# Fitting a minibinder to a pyridoxamine 5'-phosphate oxidase family protein

The surface this binder covers runs across several target strands and their neighbouring loops, mixing small hydrophobic patches with arginines and histidines. The target is a pyridoxamine 5'-phosphate oxidase family protein from Phycisphaerales, and the binder has 90 residues. All structures and binding outcomes here are computed, with no experiments behind them.

Target sequence: MNLKDYFSQAQGLGVLATSDANGHVDVALYATPHIVDENTIGLIMRPRRSLDNIQKNPQAAYLFIEKTEGYKGVRLYLEKSGQENDPEKIHQLRRSHHGGDEERATLVYFSVTEVRPLVGDKTT

Starting binder: NDADDEFEVNLDILFKAADGETALEVLDGIMIEDDDESYDRALEQAEAYLASQGVNVAGPFVELESDSDDLRPYTVPLEDGTSALVVIEF

Predicted complex (target, then binder):
């Protein structure tokens, strides 16, 4: 799947799942990801529980539900691969002119380790 | 008061439609400026959309906390006793 083509056209609702080092899970709403390269996405994360979790446990999953009928969407399985704290660099990546606070945000990079449909594949 | 640059956002609207089904709608191409009055006007557009679907608000929009720096989410009570979620997506 070409993630850039997919998310450039997709409209829907995104949820990021994270957990701390002890496996305590959390979920939060996130916008569609920034597509950094072929297998890397970025999320601009505020200093909230999702960011605290990902700093302690690099594994995450992003669930995206398309607005169309039929329960279409994707699940991205993720591993943190890096981060960016420089407000100027975060601003350059940002989709809109304003709308966030780059001074307090962290751009977290994730490697996409697996892509699955929103509703599971056939059992194999 | 100067002419500020507007930028484009999506309004993601999750609500119980008049037929009783959960609906997720996305209003794209919404132009706002980065100020509170402009955000309020965007929420008025969400309210107008809901009204066009036979769904009437019953109280104020309330801003929620967000983990994402690309979202500004709101909840609003509806006349049927449920709530809608309206998210400004940057």
């Amino acid at each position: 799947m070409n993630l850039k083509d997919y998310f450039s056209q997709a409209q829907g609702l995104g949820v990021l799942a994270t957990s701390d080092a002890n496996g305590h899970v959390d979920v939060a709403l996130y916008a569609t990801p920034h597509i950094v390269d072929e297998n890397t996405i970025g999320l601009i994360m505020r200093p909230r529980r999702s960011l605290d979790n990902i700093q302690k446990n690099p594994q995450a999953a992003y669930l995206f539900i398309e607005k169309t009928e039929g329960y279409k969407g994707v699940r991205l399985y993720l591993e943190k691969s890096g981060q960016e704290n420089d407000p100027e660099k975060i601003h350059q990546l940002r989709r809109s002119h304003h709308g966030g606070d780059e001074e307090r945000a962290t751009l977290v990079y994730f490697s996409v380790t697996e892509v699955r449909p929103l509703v599971g594949d056939k059992t194999t | 008061n100067d002419a500020d640059d507007e930028f484009e956002v999506n309004l993601d609207i999750l609500f119980k439609a008049a037929d009783g089904e959960t609906a997720l709608e996305v209003l794209d191409g919404i132009m706002i400026e980065d100020d509170d009055e402009s955000y309020d006007r965007a929420l008025e557009q969400a309210e107008a959309y809901l009204a066009s679907q036979g769904v009437n608000v019953a109280g104020p929009f309330v801003e929620l906390e967000s983990d994402s720096d690309d979202l500004r989410p709101y909840t609003v009570p509806l006349e049927d006793g449920t709530s809608a979620l309206v998210v400004i997506e940057f």

Each candidate is made from the best design so far and compared with it.

## The binder's tail and strand contacts

Problem: How does F90H look for binding?

Solution: Poor; predicted binding deteriorates. The binder's terminal F90 rests on target H98, with a backbone hydrogen bond to target R95. Histidine lies against target R95 and S96 instead, and binder F7 loses target H97 and H98. The more polar ring may support this loop less well.

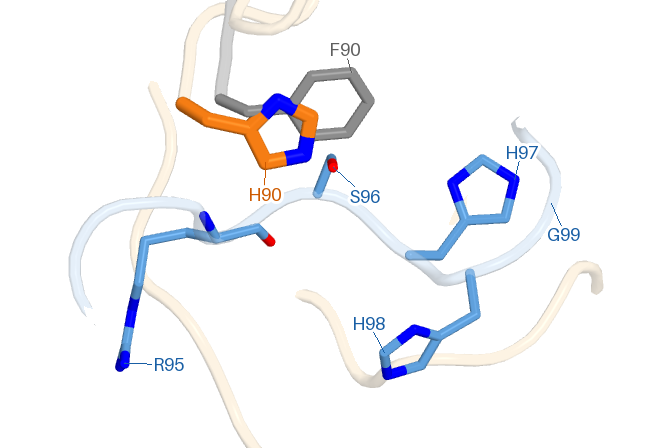
F90H beside target R95, S96 and H98, with the old side chain gray, the new one orange and target residues blue. Throughout, dashed lines are the polar contacts of just the one model drawn; the text counts only contacts that most of the models share.

Problem: Rate D5I, L24A, E25I and D70N together: helps, hurts, or neutral?

Solution: Hurts badly in the prediction, leaving no reliable pose. Binder D5 and E25 only graze the target, but L24 covers target G12, L13 and K67, and D70 bonds to target H34 and R94. Lost bulk or lost charge could each be responsible.

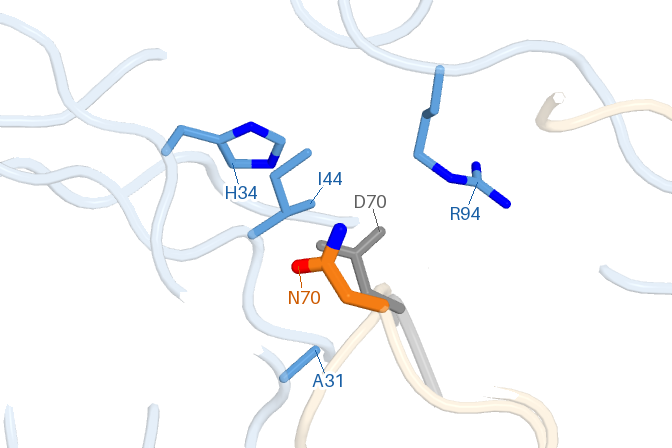
D70N near target H34, I44 and R94.

Problem: Is binding preserved with V26N and Y39Q?

Solution: No, predicted binding is reduced. Binder V26 sits against target Q11 and K67, whereas asparagine only brushes K67, and neighbouring binder L24 loses contacts too. Binder position 39 is peripheral either way. Weaker hydrophobic packing is a plausible cause, though neither swap is isolated.

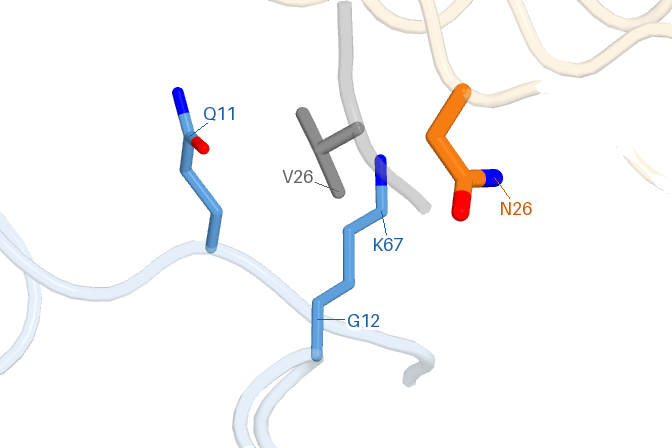
V26N beside target Q11, G12 and K67.

Problem: If we make D34E and V87A, do we lose affinity?

Solution: No, we are predicted to gain it, and both swaps carry forward. The longer binder E34 stays against target H98 and reaches the backbone of target G99 with a hydrogen bond. Binder A87 gives up a faint touch on target L29. The credit belongs to the pair.

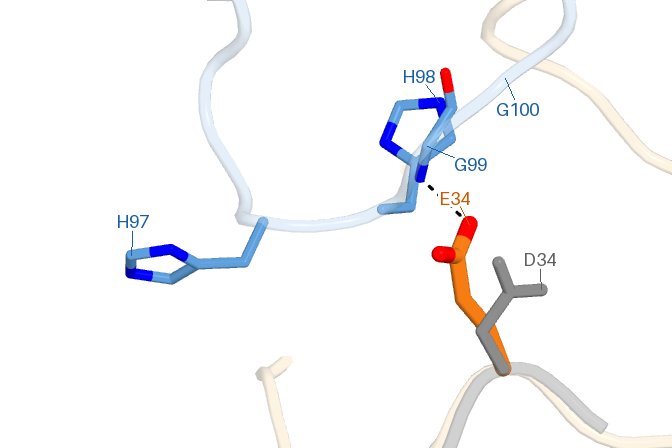
D34E beside target H98 and G99.

## The acidic loop and its surroundings

Problem: How does the combination E65D, D67L, L71A and E89K look?

Solution: Very poor; the model finds no convincing complex. Binder E65 barely meets the target, but D67 hydrogen-bonds to target S50, L71 leans on target L29, and E89 hydrogen-bonds to target T32. Removing polar partners, trimming hydrophobic bulk and reversing a charge at once leaves no single culprit.

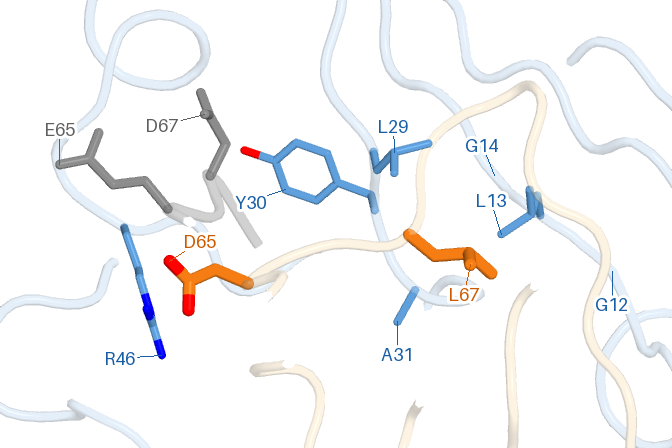
D67L and E65D laid onto the earlier design's pose, near target L29, Y30 and R46.

Problem: Rate S68T: helps, hurts, or neutral?

Solution: Hurts, by prediction. Threonine keeps serine's contact with target Y30 and adds a hydrogen bond to the backbone of target I44. However, binder D69 loses its own backbone bond to that isoleucine, and binder D67 loses contacts with target S50. The extra methyl may unsettle a closely fitted loop.

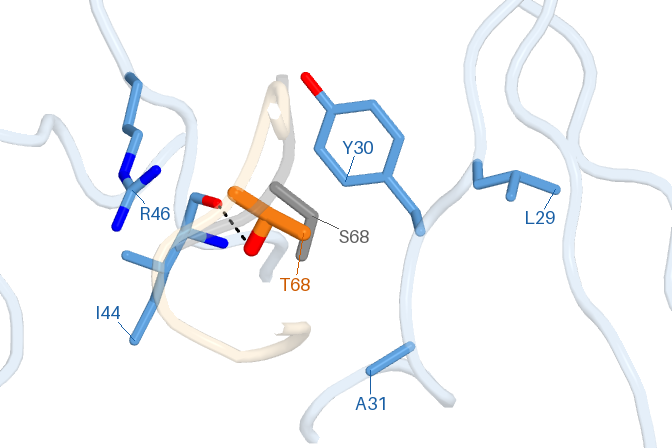
S68T beside target Y30 and I44.

Problem: Is binding preserved with F7I, L24P, E89T and F90V?

Solution: No, predicted binding drops sharply, with no dependable pose. Both binder phenylalanines touch target H98, and both rings disappear. Proline removes a backbone hydrogen-bond donor from a binder strand, while threonine shortens the side chain facing target T32. Any of these could contribute.

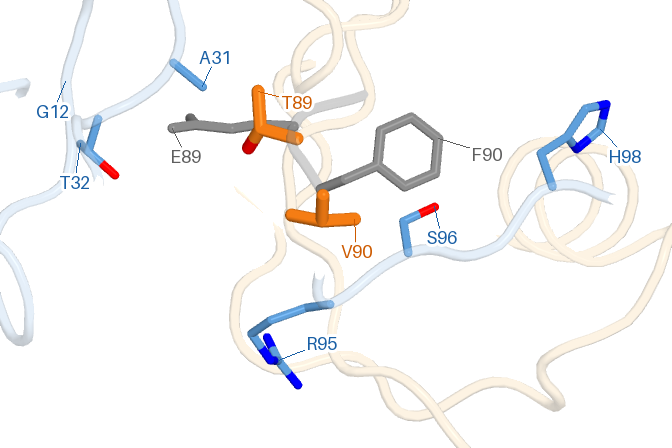
F90V and E89T near target T32, R95 and H98.

Problem: If we make E8P, D12K, E34D and S66A, do we lose affinity?

Solution: No, modelled affinity rises, and this becomes the best design so far. Binder K12 lies against target G12 and bonds to its backbone, where aspartate hardly touched. Binder A66 gains a backbone bond to target R46, as do S68 and L71, while P8 makes no lasting contact. Restoring binder D34 gives up the bond to target G99, so that bond appears dispensable.

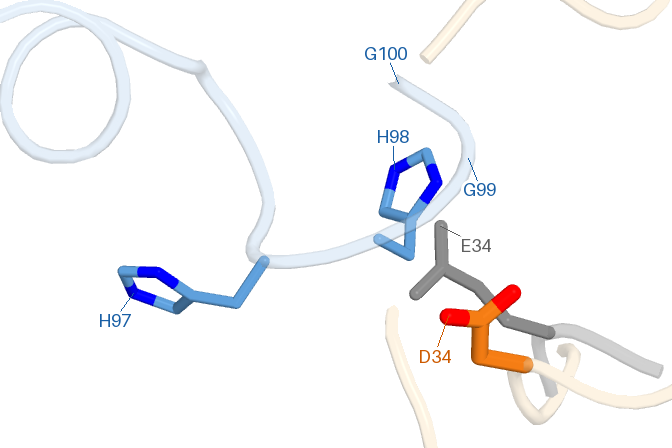
E34D beside target H98 and G99.

Problem: How does the set F7Y, A66L, D67E and E89D look?

Solution: Poor; computed binding deteriorates. Binder Y7 loses phenylalanine's packing on target S96 and H98. Binder E67 still bonds to target S50 but loses aspartate's bond to its backbone and the salt bridge to target R48. Binder L66 adds packing on target R46, and D89 keeps glutamate's contacts. Positions 7 and 67 are the likelier suspects.

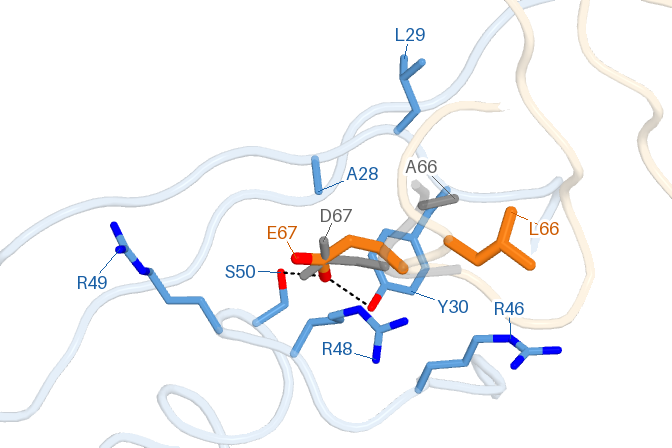
D67E and A66L near target Y30, R46, R48 and S50.

Problem: Rate D34W with E89K: helps, hurts, or neutral?

Solution: Hurts greatly in the model, which cannot place the binder with confidence. Tryptophan brings a large ring to the binder site beside target H98, and lysine cannot accept hydrogen bonds from target T32 as glutamate can. E89K has appeared in another candidate without a reliable pose, but never alone.

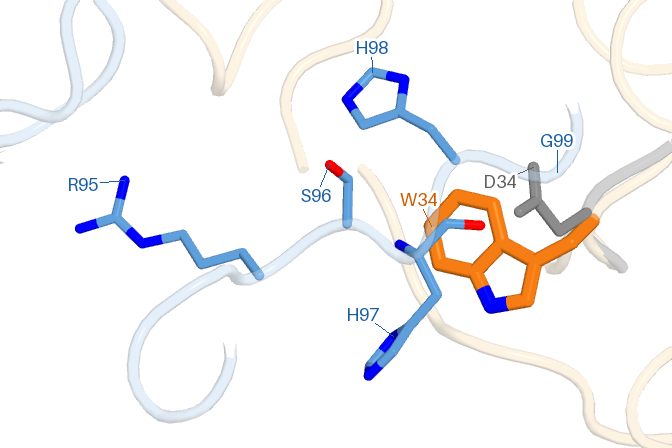
D34W beside target H97, H98 and G99.

## Around the target's arginines

Problem: Is binding preserved in the D69S variant?

Solution: Yes, predicted binding is essentially preserved, though the swap is not carried forward. Binder D69 forms salt bridges with target R46 and R94. Serine gives these up, keeps the backbone bond to target I44, and hydrogen-bonds to target R94 and D101. A small polar group apparently substitutes for the charge.

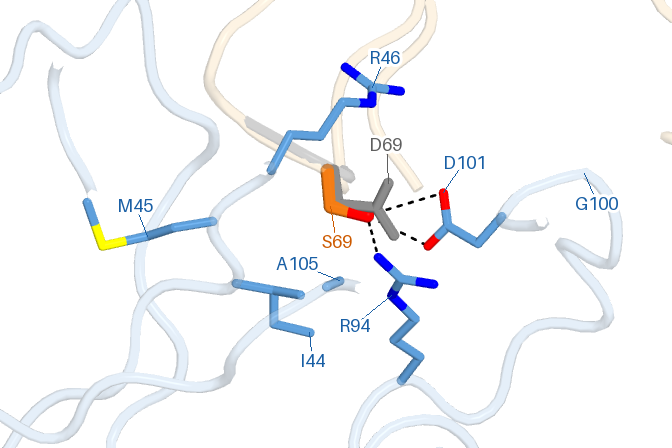
D69S among target I44, R46, R94 and D101.

Problem: If we make D70V, do we lose affinity?

Solution: Yes, predicted affinity falls. Binder D70 hydrogen-bonds to target H34 and pairs with target R94. Valine touches target I44 and R94 but can form neither polar interaction, suggesting that packing alone is not enough here.

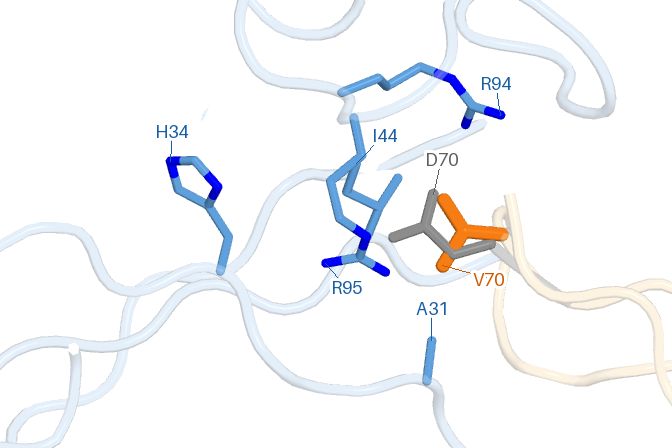
D70V near target H34, I44 and R94.

Problem: How does D69E look for binding?

Solution: Poor; modelled binding weakens. Glutamate keeps the salt bridges to target R46 and R94 but loses contact with target G100 and the backbone of D101. Since serine is tolerated, a compact fit seems to matter more than charge at binder position 69.

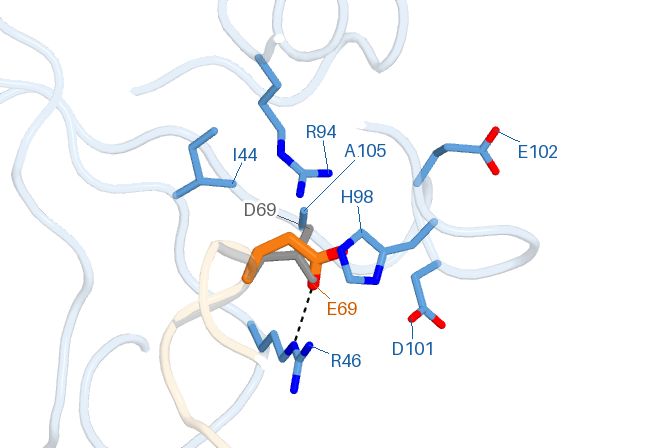
D69E among target R46, R94 and D101.

## The glycine patch and the histidines

Problem: Rate K12D: helps, hurts, or neutral?

Solution: Hurts, according to the prediction. Binder K12 packs against target G12 and bonds to its backbone, while aspartate scarcely reaches it. Lysine's length and hydrogen-bond donor probably suit that exposed backbone. This lone reversal supports a role for D12K in the earlier gain.

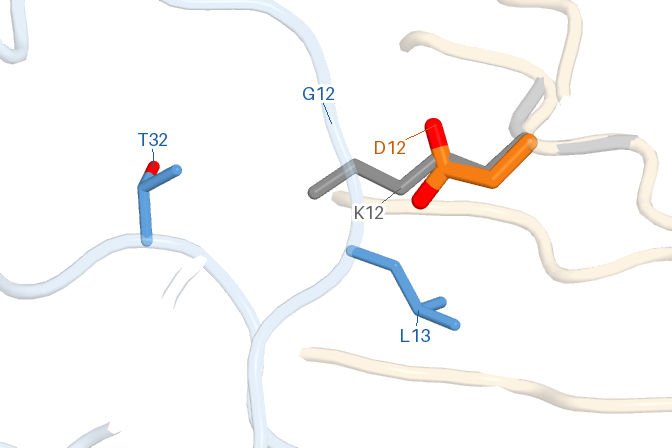
K12D near target G12, L13 and T32.

Problem: Is binding preserved with V26L and F90M?

Solution: No, predicted binding is greatly reduced. Binder L26 keeps valine's contacts with target Q11 and K67. Binder M90, however, leaves target H98 and G99 and only skims S96, while binder A66 and S68 lose backbone bonds to target R46. Losing phenylalanine is the likelier cause, consistent with F90H, but is not isolated here.

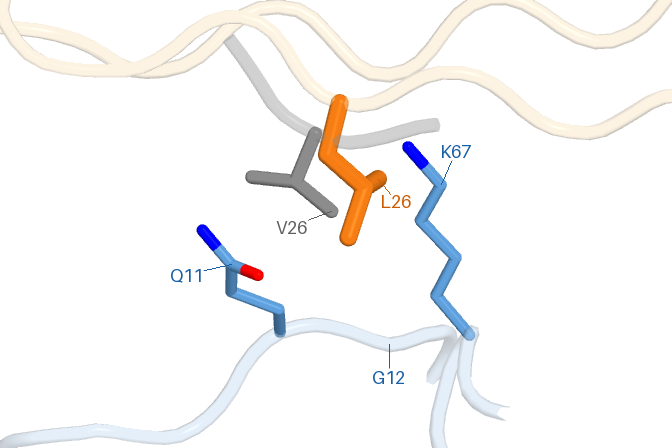
V26L beside target Q11, G12 and K67.

Problem: If we make L24Q and E89L, do we lose affinity?

Solution: Yes, predicted affinity falls steeply, and no trustworthy pose remains. Glutamine puts a polar group where binder L24 meets target G12, L13 and K67. Leucine removes the binder carboxylate facing target T32. Either mismatch could explain the result.

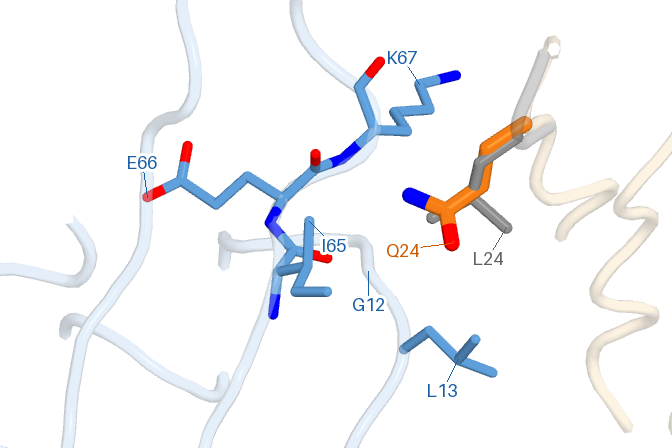
L24Q laid onto the earlier design's pose, near target G12, L13 and K67.

Problem: How does D70E look for binding?

Solution: Promising: predicted binding improves, and the swap is kept. Binder E70 retains the hydrogen bond to target H34, now packs against it too, and moves its salt bridge from target R94 to R95. Unlike valine, it keeps the carboxylate, and the extra reach probably places that group better.

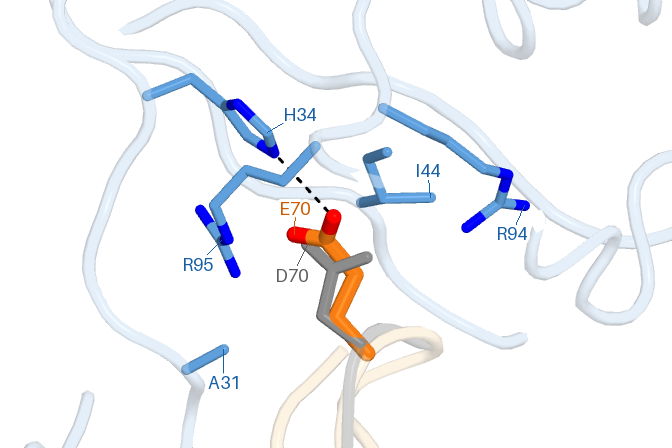
D70E near target H34, R94 and R95.

Problem: Rate A18P: helps, hurts, or neutral?

Solution: Neutral in the prediction, so alanine stays. Neither residue makes lasting target contact from this binder loop. Binder E65 loses its salt bridge to target R48, with no evident cost.

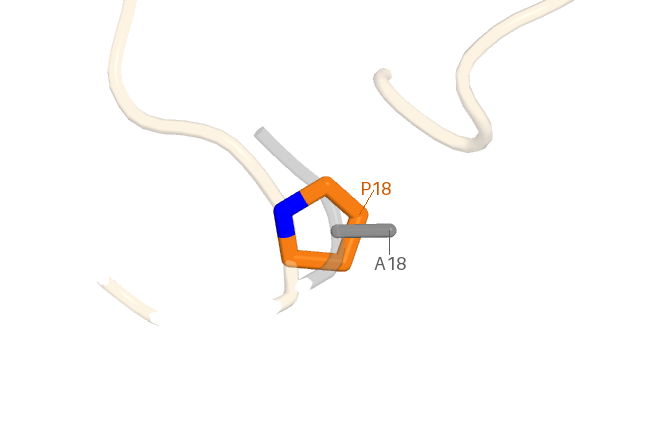
A18P, with no target residue close enough to draw.

## The whole interface

The best design overall is the D70E candidate, which differs from the start by E8P, D12K, S66A, D70E and V87A. Its predicted binding is far better, and its modelled interface is confident.

Final binder: NDADDEFPVNLKILFKAADGETALEVLDGIMIEDDDESYDRALEQAEAYLASQGVNVAGPFVELEADSDELRPYTVPLEDGTSALVAIEF

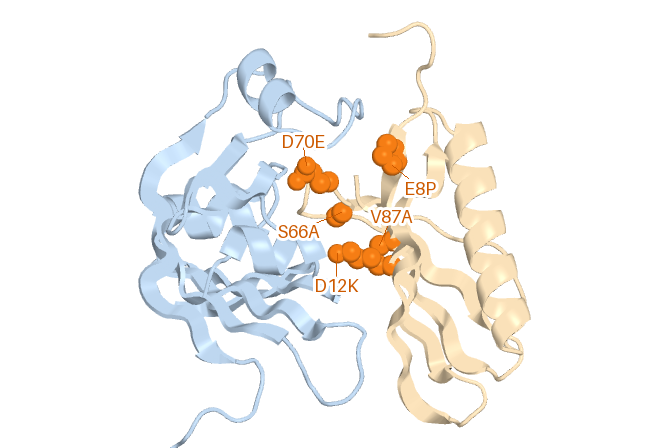
The final complex, with the target pale blue, the binder pale orange and side chains that differ from the start as orange spheres.

The predictions favor a closely fitted polar loop at binder positions 67 to 70. D67 bonds to target S50, S68 sits against target Y30, and position 69 takes a short aspartate or serine near target R94. Position 70 prefers glutamate, reaching target H34 and R95.

Around that loop, they favor binder K12 against target G12, and F90 against target H98. Binder F7 by the target's histidine loop, hydrophobic L24 and V26 by target K67, L71 on target L29, and E89 by target T32 are also worth keeping, although these, like D67, were changed only in combinations.

The predictions argue against branching at binder position 68, extra length at 69, a hydrophobic replacement at 70, aspartate at 12 and replacing the phenylalanine at 90. Keeping a charge or adding a hydrogen bond is not enough if the surrounding fit suffers.